Designing a minibinder against a Streptomyces copper-binding protein

The surface this binder covers is mostly helical: a patch of methionine, valine and tryptophan side chains, with arginines, glutamates and other polar groups around it. It belongs to a four-helix bundle copper-binding protein from Streptomyces. The binder, 65 residues long, meets it with two helices and the loop between them.

Target sequence: MTTTTKQTTKPKTKQTSAPASEQEPIRFLEDRFDCAQACVECARACALRASCMDPDGPKVRQLARRMGLMCAEVCDATCLVLDGQHHRGEAGIRVQVEWCRSVCRECADVFDRCPGAQVSARACRACAQACTDFLATLLPA

Starting binder sequence: EGERPLIEFIKTYYAIAKYFPRGVDAEYVKEEFKEFLRREYGVKDPDALFAKAKVEFERDEAAAQ

Here is the predicted structure of the unmutated complex.
């Protein structure tokens, strides 16, 4: 693979000075929207994959169905937080996105164990990366 | 770090978990989050944190009618 390895501090065009004003929120909206979009896509991929899995099938398929449903729900919740968080502070957004990333990684690992689920596993990993990129835009906790 | 952001997150999950339309087991989701809290936030007693958040959530729901 010859992709340019991106540093964890992916360059953003703006570093937010943290003014006290509520009218100057986080200025890195591109990563926020990208993450929300990735969550929508991952939720759909996981829900569709899980719906194709027999709930009474082999144990690995039962696990993948359960993990996919959980991942879809967590991604949906994360998207809502990213789209319209009104009372959540930055620290609460961080917890939500960190958990979403963790669930996406676990779900991708489970999907890797299921033949034919590699597209969904890639969607999960793309979402986890989008979460990482968004978290990099937040102020330290 | 204060536990406040974790409590607020758990309260959000109580609001959402009532509506798991895809049939995922809510207890499964809760146990996975407890493991996440242990692993990533070093929380020693996630059950106590959940109990605190539940009390707050129920109080907030009652106040909102």
């Amino acid at each position: 693979m010859t992709t340019t390895t991106k540093q964890t501090t992916k360059p953003k065009t703006k570093q937010t000075s943290a003014p006290a004003s509520e009218q100057e929120p986080i200025r890195f909206l591109e990563d926020r929207f990208d993450c929300a979009q990735a969550c929508v896509e991952c939720a759909r991929a996981c829900a569709l994959r899980a719906s194709c899995m027999d709930p009474d099938g082999p144990k690995v398929r039962q696990l993948a169905r359960r993990m996919g449903l959980m991942c879809a729900e967590v991604c949906d919740a994360t998207c809502l937080v990213l789209d319209g968080q009104h009372h959540r502070g930055e620290a609460g957004i961080r917890v939500q996105v960190e958990w979403c990333r963790s669930v996406c990684r676990e779900c991708a690992d489970v999907f890797d164990r299921c033949p034919g689920a590699q597209v969904s596993a890639r969607a999960c990993r793309a979402c986890a990366q989008a979460c990482t990129d968004f978290l990099a835009t937040l102020l330290p906790a | 770090e204060g536990e406040r952001p974790l409590i607020e997150f758990i309260k959000t999950y109580y609001a959402i978990a009532k509506y798991f339309p895809r049939g995922v087991d809510a207890e499964y989701v809760k146990e996975e989050f407890k493991e996440f809290l242990r692993r990533e936030y070093g929380v020693k007693d996630p059950d106590a944190l959940f109990a605190k958040a539940k009390v707050e959530f129920e109080r907030d729901e009652a106040a909102a009618q």

The structures here are predictions, and every verdict on binding is computed from their interfaces rather than measured. Each step makes one mutation in the template, meaning the best binder so far, and a mutation is carried forward only if it improves on that template.

1. Phe36, in the binder's second helix, lies against the target's Glu98, Trp99 and Ser102, so what happens with Phe36Leu? Predicted binding is much weaker, and the template stays as it is. The variant cannot be placed reliably on the target. Leucine is still hydrophobic, which suggests that the site asks for something more, perhaps the breadth of a flat ring.

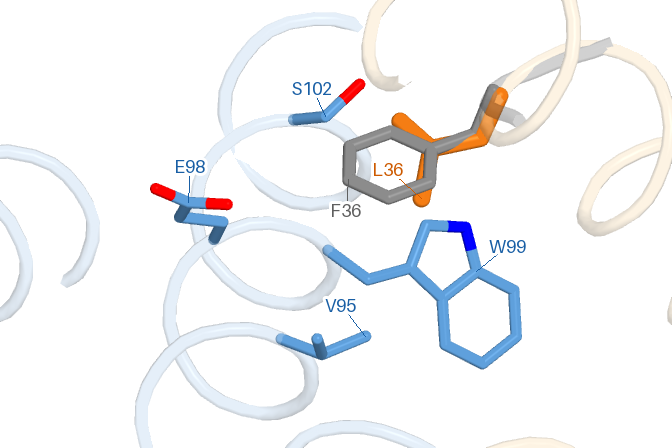
Phe36Leu is laid onto the template's pose near Val95, Glu98, Trp99 and Ser102, with the old side chain gray, the new one orange and target residues blue. Throughout, dashed lines are the polar contacts of just the one model drawn; some don't hold up in repeat predictions, and the text doesn't count them.

2. How does Phe36Met fare, putting a flexible chain where the ring meets the target's Glu98, Trp99 and Ser102? It brings a large predicted loss. No trustworthy bound arrangement emerges. Methionine can adapt to many pockets, but it probably cannot supply the same rigid packing surface.

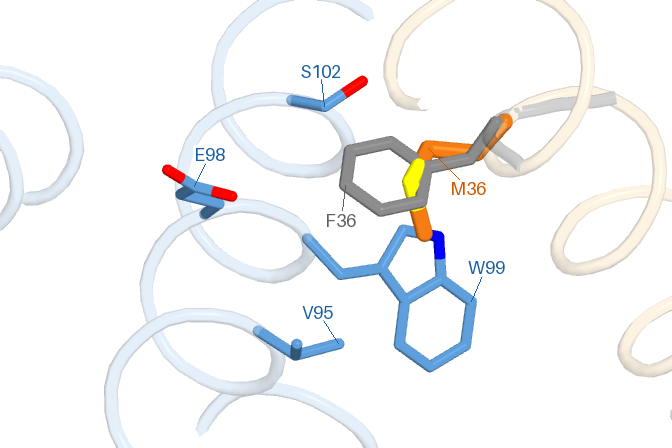
Phe36Met is overlaid on the template's pose beside target Val95, Glu98, Trp99 and Ser102.

3. Two of Phe36's target neighbours, Glu98 and Ser102, are polar, so what should we expect from the hydroxyl of Phe36Ser? The modelled interaction gets far weaker. The binder's placement is again uncertain, so there are no new contacts to read, but serine presumably leaves most of the ring's space empty.

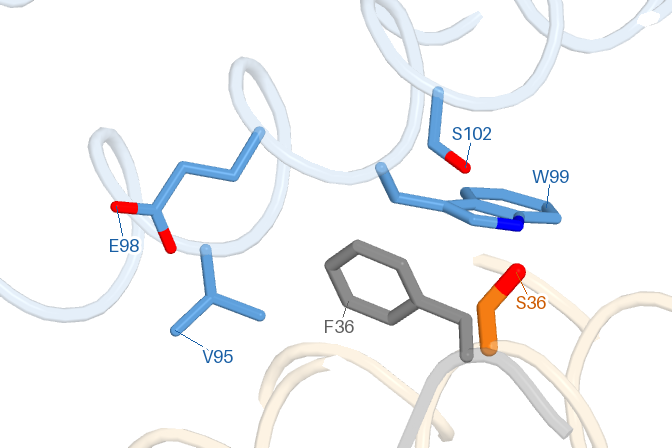
Phe36Ser is shown with target Val95, Glu98, Trp99 and Ser102.

4. One helical turn earlier, the binder's Phe33 also rests on the target's Trp99; what does Phe33Leu do? It gives a large predicted gain and becomes the template. Leu33 still rests on Trp99, so the contacts alone do not explain the difference. Possibly the smaller side chain fits more comfortably beside the tryptophan.

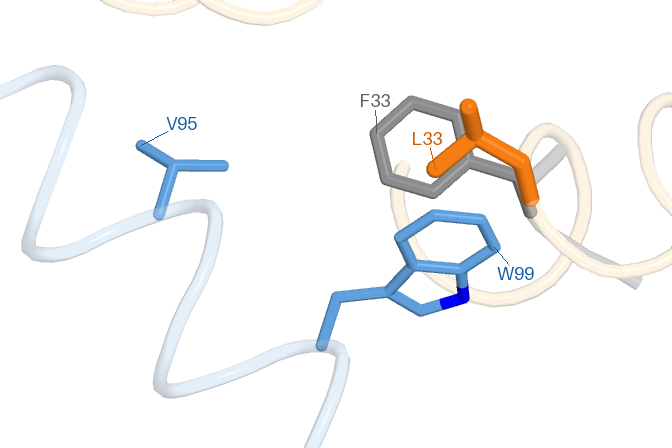
Phe33Leu appears next to target Val95 and Trp99.

5. With Leu33 in the binder, what comes of Phe36Asn, which offers the target's Glu98, Trp99 and Ser102 a short amide in place of the ring? Predicted binding is far weaker, and Phe36 stays. The complex has no dependable geometry, and lost nonpolar packing is a plausible cause.

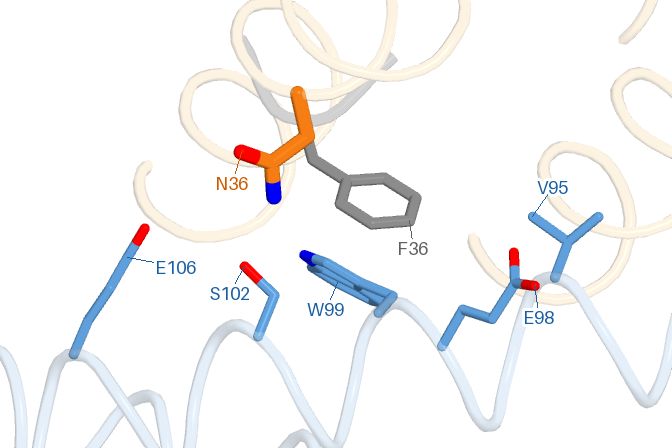
Phe36Asn is superimposed on the template's pose near target Glu98, Trp99, Ser102 and Glu106.

6. In the binder's first helix, Phe9 sits against the target's Val95, Gln96 and Trp99; what follows if Phe9Trp enlarges the ring? The result is a large predicted loss. Yet Trp9 keeps those partners, reaches the target's Gly92 and forms a hydrogen bond with Gln96. Added contacts need not mean a better fit, and the bulky indole may crowd the interface.

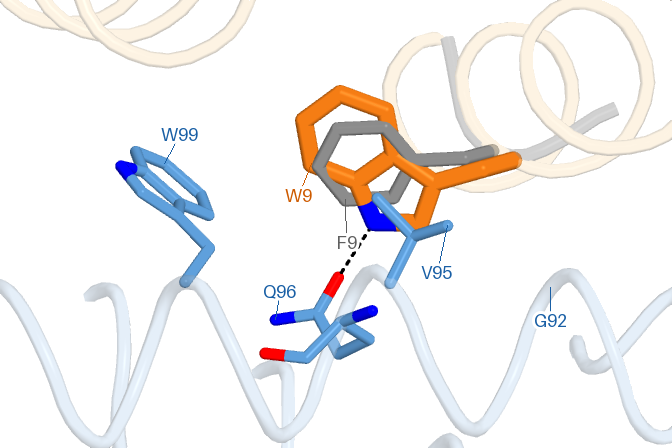
Phe9Trp is drawn among target Gly92, Val95, Gln96 and Trp99.

7. Tyr28, in the binder's second helix, leans on the target's Arg66 and Met70, so what is the effect of removing its hydroxyl with Tyr28Phe? The modelled interaction gets stronger, and Phe28 joins Leu33 in the template. The ring keeps its partners and adds the target's Met67, although the binder's Arg22 loses contact with target Ala72 and Glu73. A wholly nonpolar ring probably suits this methionine-rich patch better.

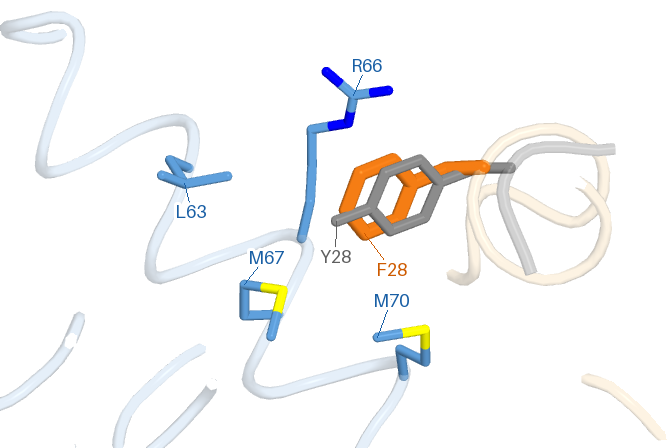
Tyr28Phe faces target Leu63, Arg66, Met67 and Met70.

8. The binder's Phe28 now covers target Arg66, Met67 and Met70; how does Phe28Glu do, with a negative charge near that arginine? Predicted binding is much weaker. Glu28 only grazes Arg66 and Met70, and the binder's Val29 also comes off Met70. Contacts shift in the loop, where binder Arg22 gains a salt bridge to target Asp76, but that apparently cannot make up for the missing hydrophobic cover.

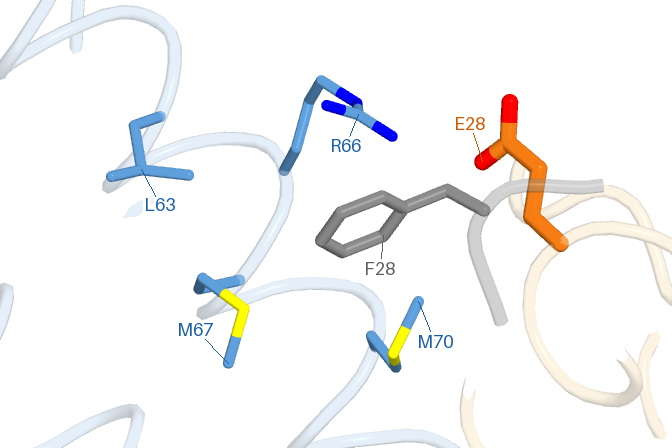
Phe28Glu is shown against target Leu63, Arg66, Met67 and Met70.

9. Leu6, in the binder's first helix, touches just the target's Val95, so how does trimming it with Leu6Ala play out? The modelled interaction gets much weaker, and Leu6 is retained. Ala6 makes no consistent contact, and binder Thr12 loses its packing on target His86. A methyl group seems too short to reach the valine.

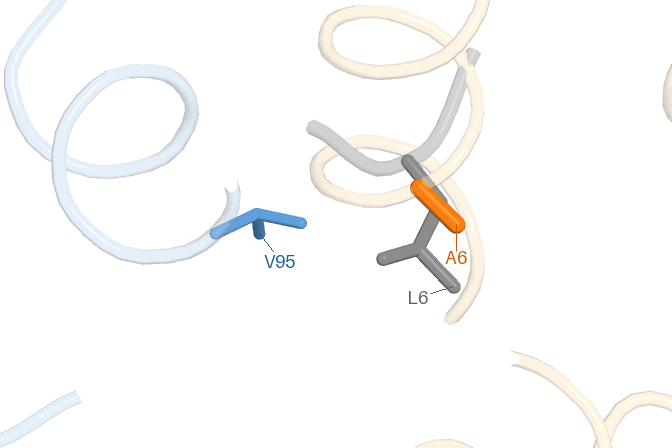
Leu6Ala is seen beside target Val95.

10. What about Phe28Val, which sets a small hydrophobic group where the ring meets the target's Arg66, Met67 and Met70? A large predicted loss follows. Val28 merely brushes Met70, while in the binder's loop Pro21 gives up target Glu73 and Arg22 takes it up. Valine is nonpolar but probably lacks the reach.

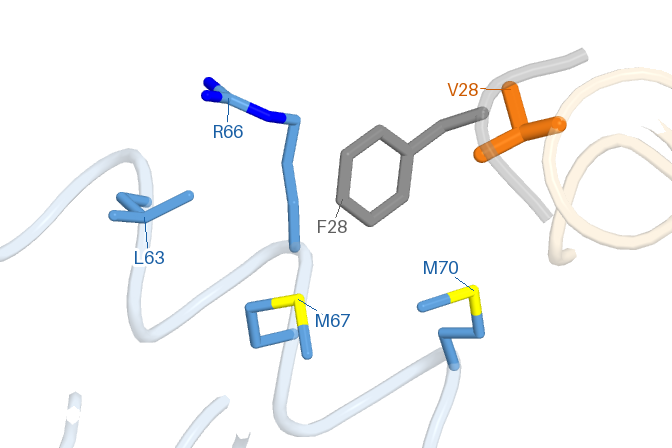
Phe28Val appears with target Leu63, Arg66, Met67 and Met70.

11. If Phe36Ile replaces the ring on the target's Glu98, Trp99 and Ser102 with a branched chain, which way does the prediction move? Predicted binding is far weaker. Ile36 touches only Ser102, whose hydrogen bond passes from the binder's Arg39 to its Glu40. Losing the packing on Trp99 and Glu98 is the likely cost.

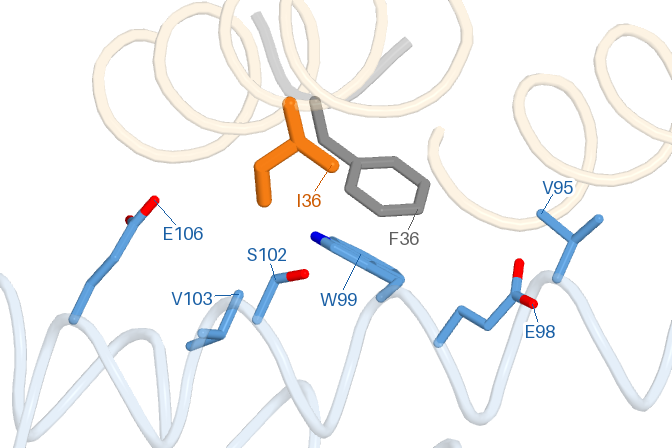
Phe36Ile is drawn with target residues including Glu98, Trp99, Ser102 and Val103.

12. Asp25, in the binder's loop, forms a salt bridge with the target's Arg66; what happens when Asp25Asn keeps the shape and removes the charge? The modelled interaction gets weaker, so Asp25 stays. Asn25 has no lasting contact with the target, and nearby loop contacts rearrange. Since the two side chains are so alike in size, the charge is probably what matters.

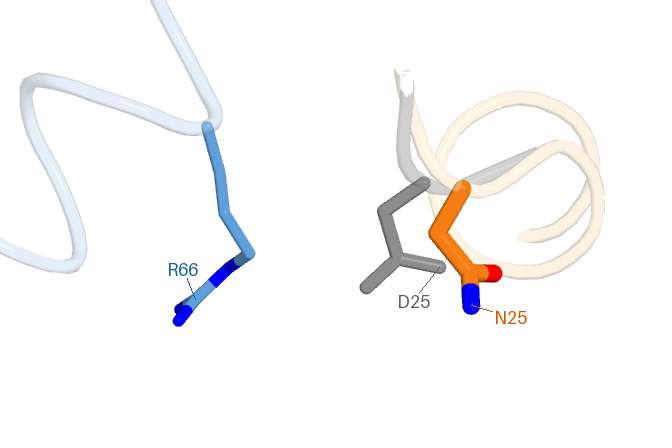
Asp25Asn is shown near target Arg66.

13. Where does Phe36Gln land, with a longer amide taking the ring's place against target Glu98, Trp99 and Ser102? It is a predicted loss, though milder than the earlier ones at this position. Gln36 lies on Trp99 and makes a hydrogen bond to Ser102, which may recover part of what the ring provides.

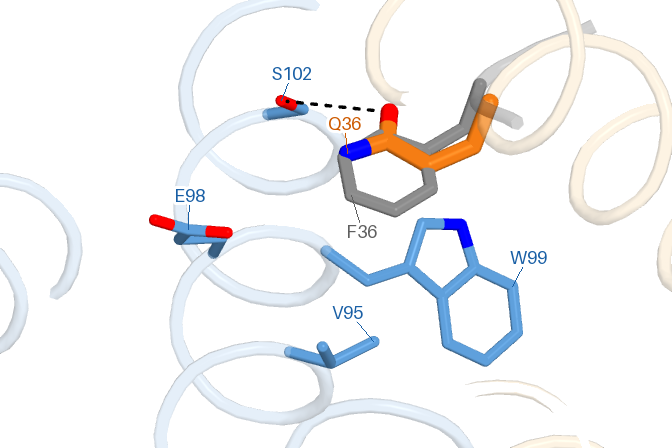
Phe36Gln sits among target Val95, Glu98, Trp99 and Ser102.

14. And Phe36His, which exchanges the ring on the target's Glu98, Trp99 and Ser102 for a smaller, polar one? Predicted binding is weaker, and the template is unchanged. His36 holds on to Trp99 alone, suggesting that an aromatic ring also needs the size and nonpolar character to cover this site.

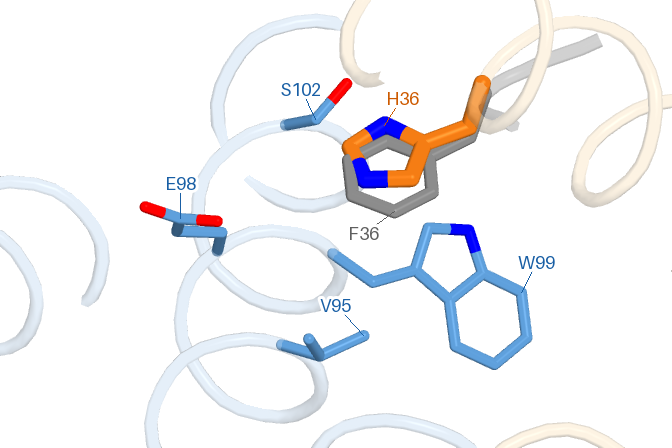
Phe36His is pictured with target Val95, Glu98, Trp99 and Ser102.

15. The template has acquired Phe28 since step 5, while its Phe36 still meets target Glu98, Trp99 and Ser102; how does Phe36Asn fare now? Once more the predicted loss is large. This time the binder can be placed, with Asn36 touching only Trp99. Histidine keeps the same partner at less cost, so the contacts do not fully account for the size of the drop.

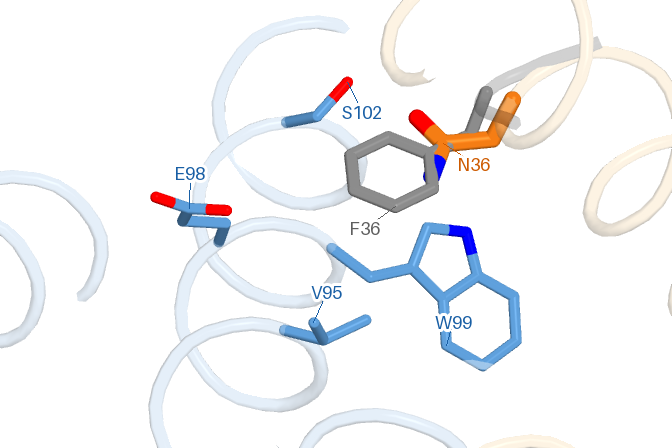
Phe36Asn is seen alongside target Val95, Glu98, Trp99 and Ser102.

16. Leucine is longer than valine, so what does Phe28Leu do where the ring contacts the target's Arg66, Met67 and Met70? The modelled interaction gets weaker, though by less than with valine. Leu28 makes only glancing contact with Arg66 and Met70. Its extra bulk may help, but it apparently cannot span the patch as the ring does.

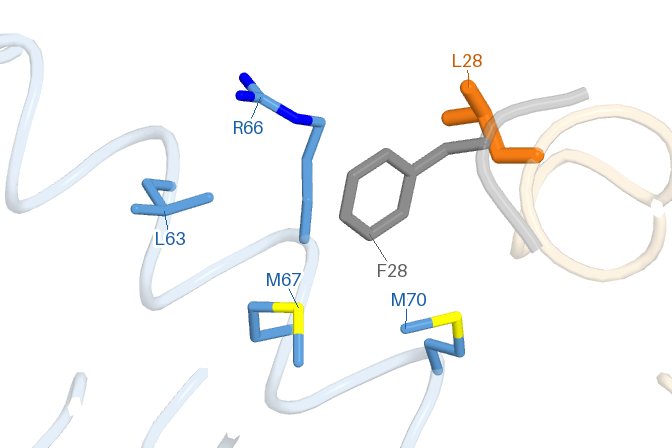
Phe28Leu lies opposite target Leu63, Arg66, Met67 and Met70.

17. What if Phe28Ala pares the side chain on target Arg66, Met67 and Met70 down to a methyl group? Predicted binding is much weaker, and Phe28 remains. Ala28 finds no stable partner, and binder Thr12 slips off target His86. This fits the idea that the position needs a broad nonpolar surface.

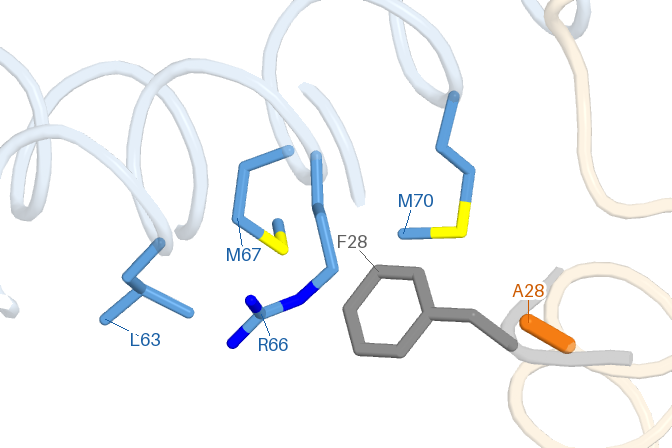
Phe28Ala is drawn near target Leu63, Arg66, Met67 and Met70.

18. Pro5, early in the binder's first helix, rests on the target's Ala91; what results from the long, charged side chain of Pro5Lys? There is a predicted loss, and Pro5 is kept. Lys5 touches target Ala91 and Val95, and binder Val24 gains target Leu69 and Met70, so the contacts do not explain the outcome. Proline's rigidity may help to set the start of the helix.

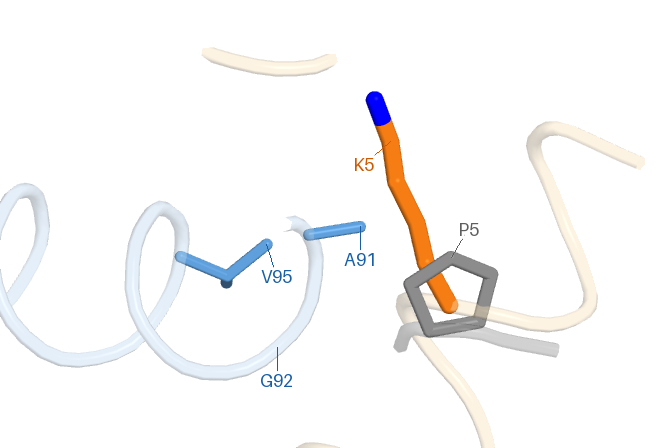
Pro5Lys appears beside target Ala91, Gly92 and Val95.

19. The binder's Phe9 lies on target Val95, Gln96 and Trp99; how does the smaller side chain of Phe9Leu compare? Predicted binding is stronger, and Leu9 enters the template. It keeps the same partners. Nearby, binder Glu8 gains packing and a backbone hydrogen bond with target Arg88, and binder Thr12 gains a hydrogen bond to Gln96, while packing of binder Thr12 on target His86 and binder Pro21 on target Glu73 is lost. Taken with the tryptophan result, this suggests that less bulk here lets the helix settle better.

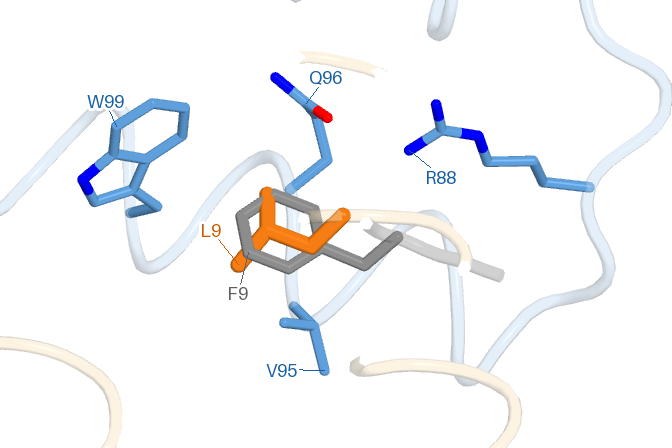
Phe9Leu is shown with target Arg88, Val95, Gln96 and Trp99.

The best design overall is Phe9Leu/Tyr28Phe/Phe33Leu. Its predicted binding is far stronger than that of the starting binder, and its interface is modelled with confidence.

Final binder sequence: EGERPLIELIKTYYAIAKYFPRGVDAEFVKEELKEFLRREYGVKDPDALFAKAKVEFERDEAAAQ

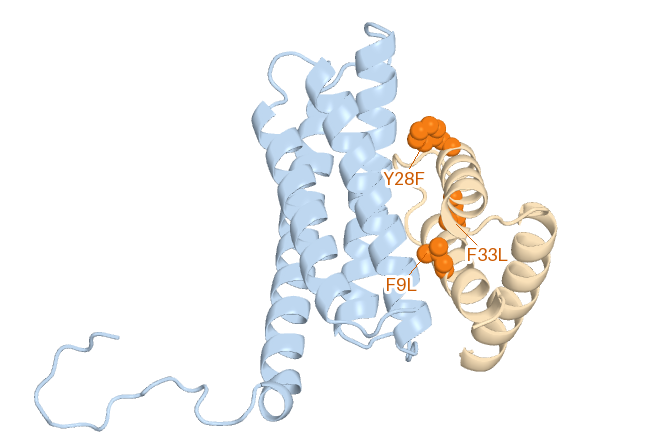
The whole final complex has the target in pale blue and the binder in pale orange, with the side chains of Phe9Leu/Tyr28Phe/Phe33Leu as orange spheres.

What, then, does this target want from a binder? The predictions favor well-sized hydrophobic side chains around the target's Trp99. At binder position 36 that means phenylalanine, which outperforms every aliphatic or polar replacement tried, as well as histidine. At binder positions 9 and 33, which touch the same tryptophan, leucine is preferred to phenylalanine. On the target's Arg66, Met67 and Met70, the predictions favor phenylalanine at binder position 28, ahead of tyrosine and leucine and far ahead of valine, alanine or glutamate.

Around these anchors, they favor keeping the binder's Leu6 on target Val95, its Pro5 by target Ala91, and the negative charge of its Asp25 near target Arg66. The changes to avoid, by the same predictions, are removing the ring at binder position 28 or 36, shortening position 6 to alanine, and enlarging position 9 to tryptophan, even though that side chain touches more of the target.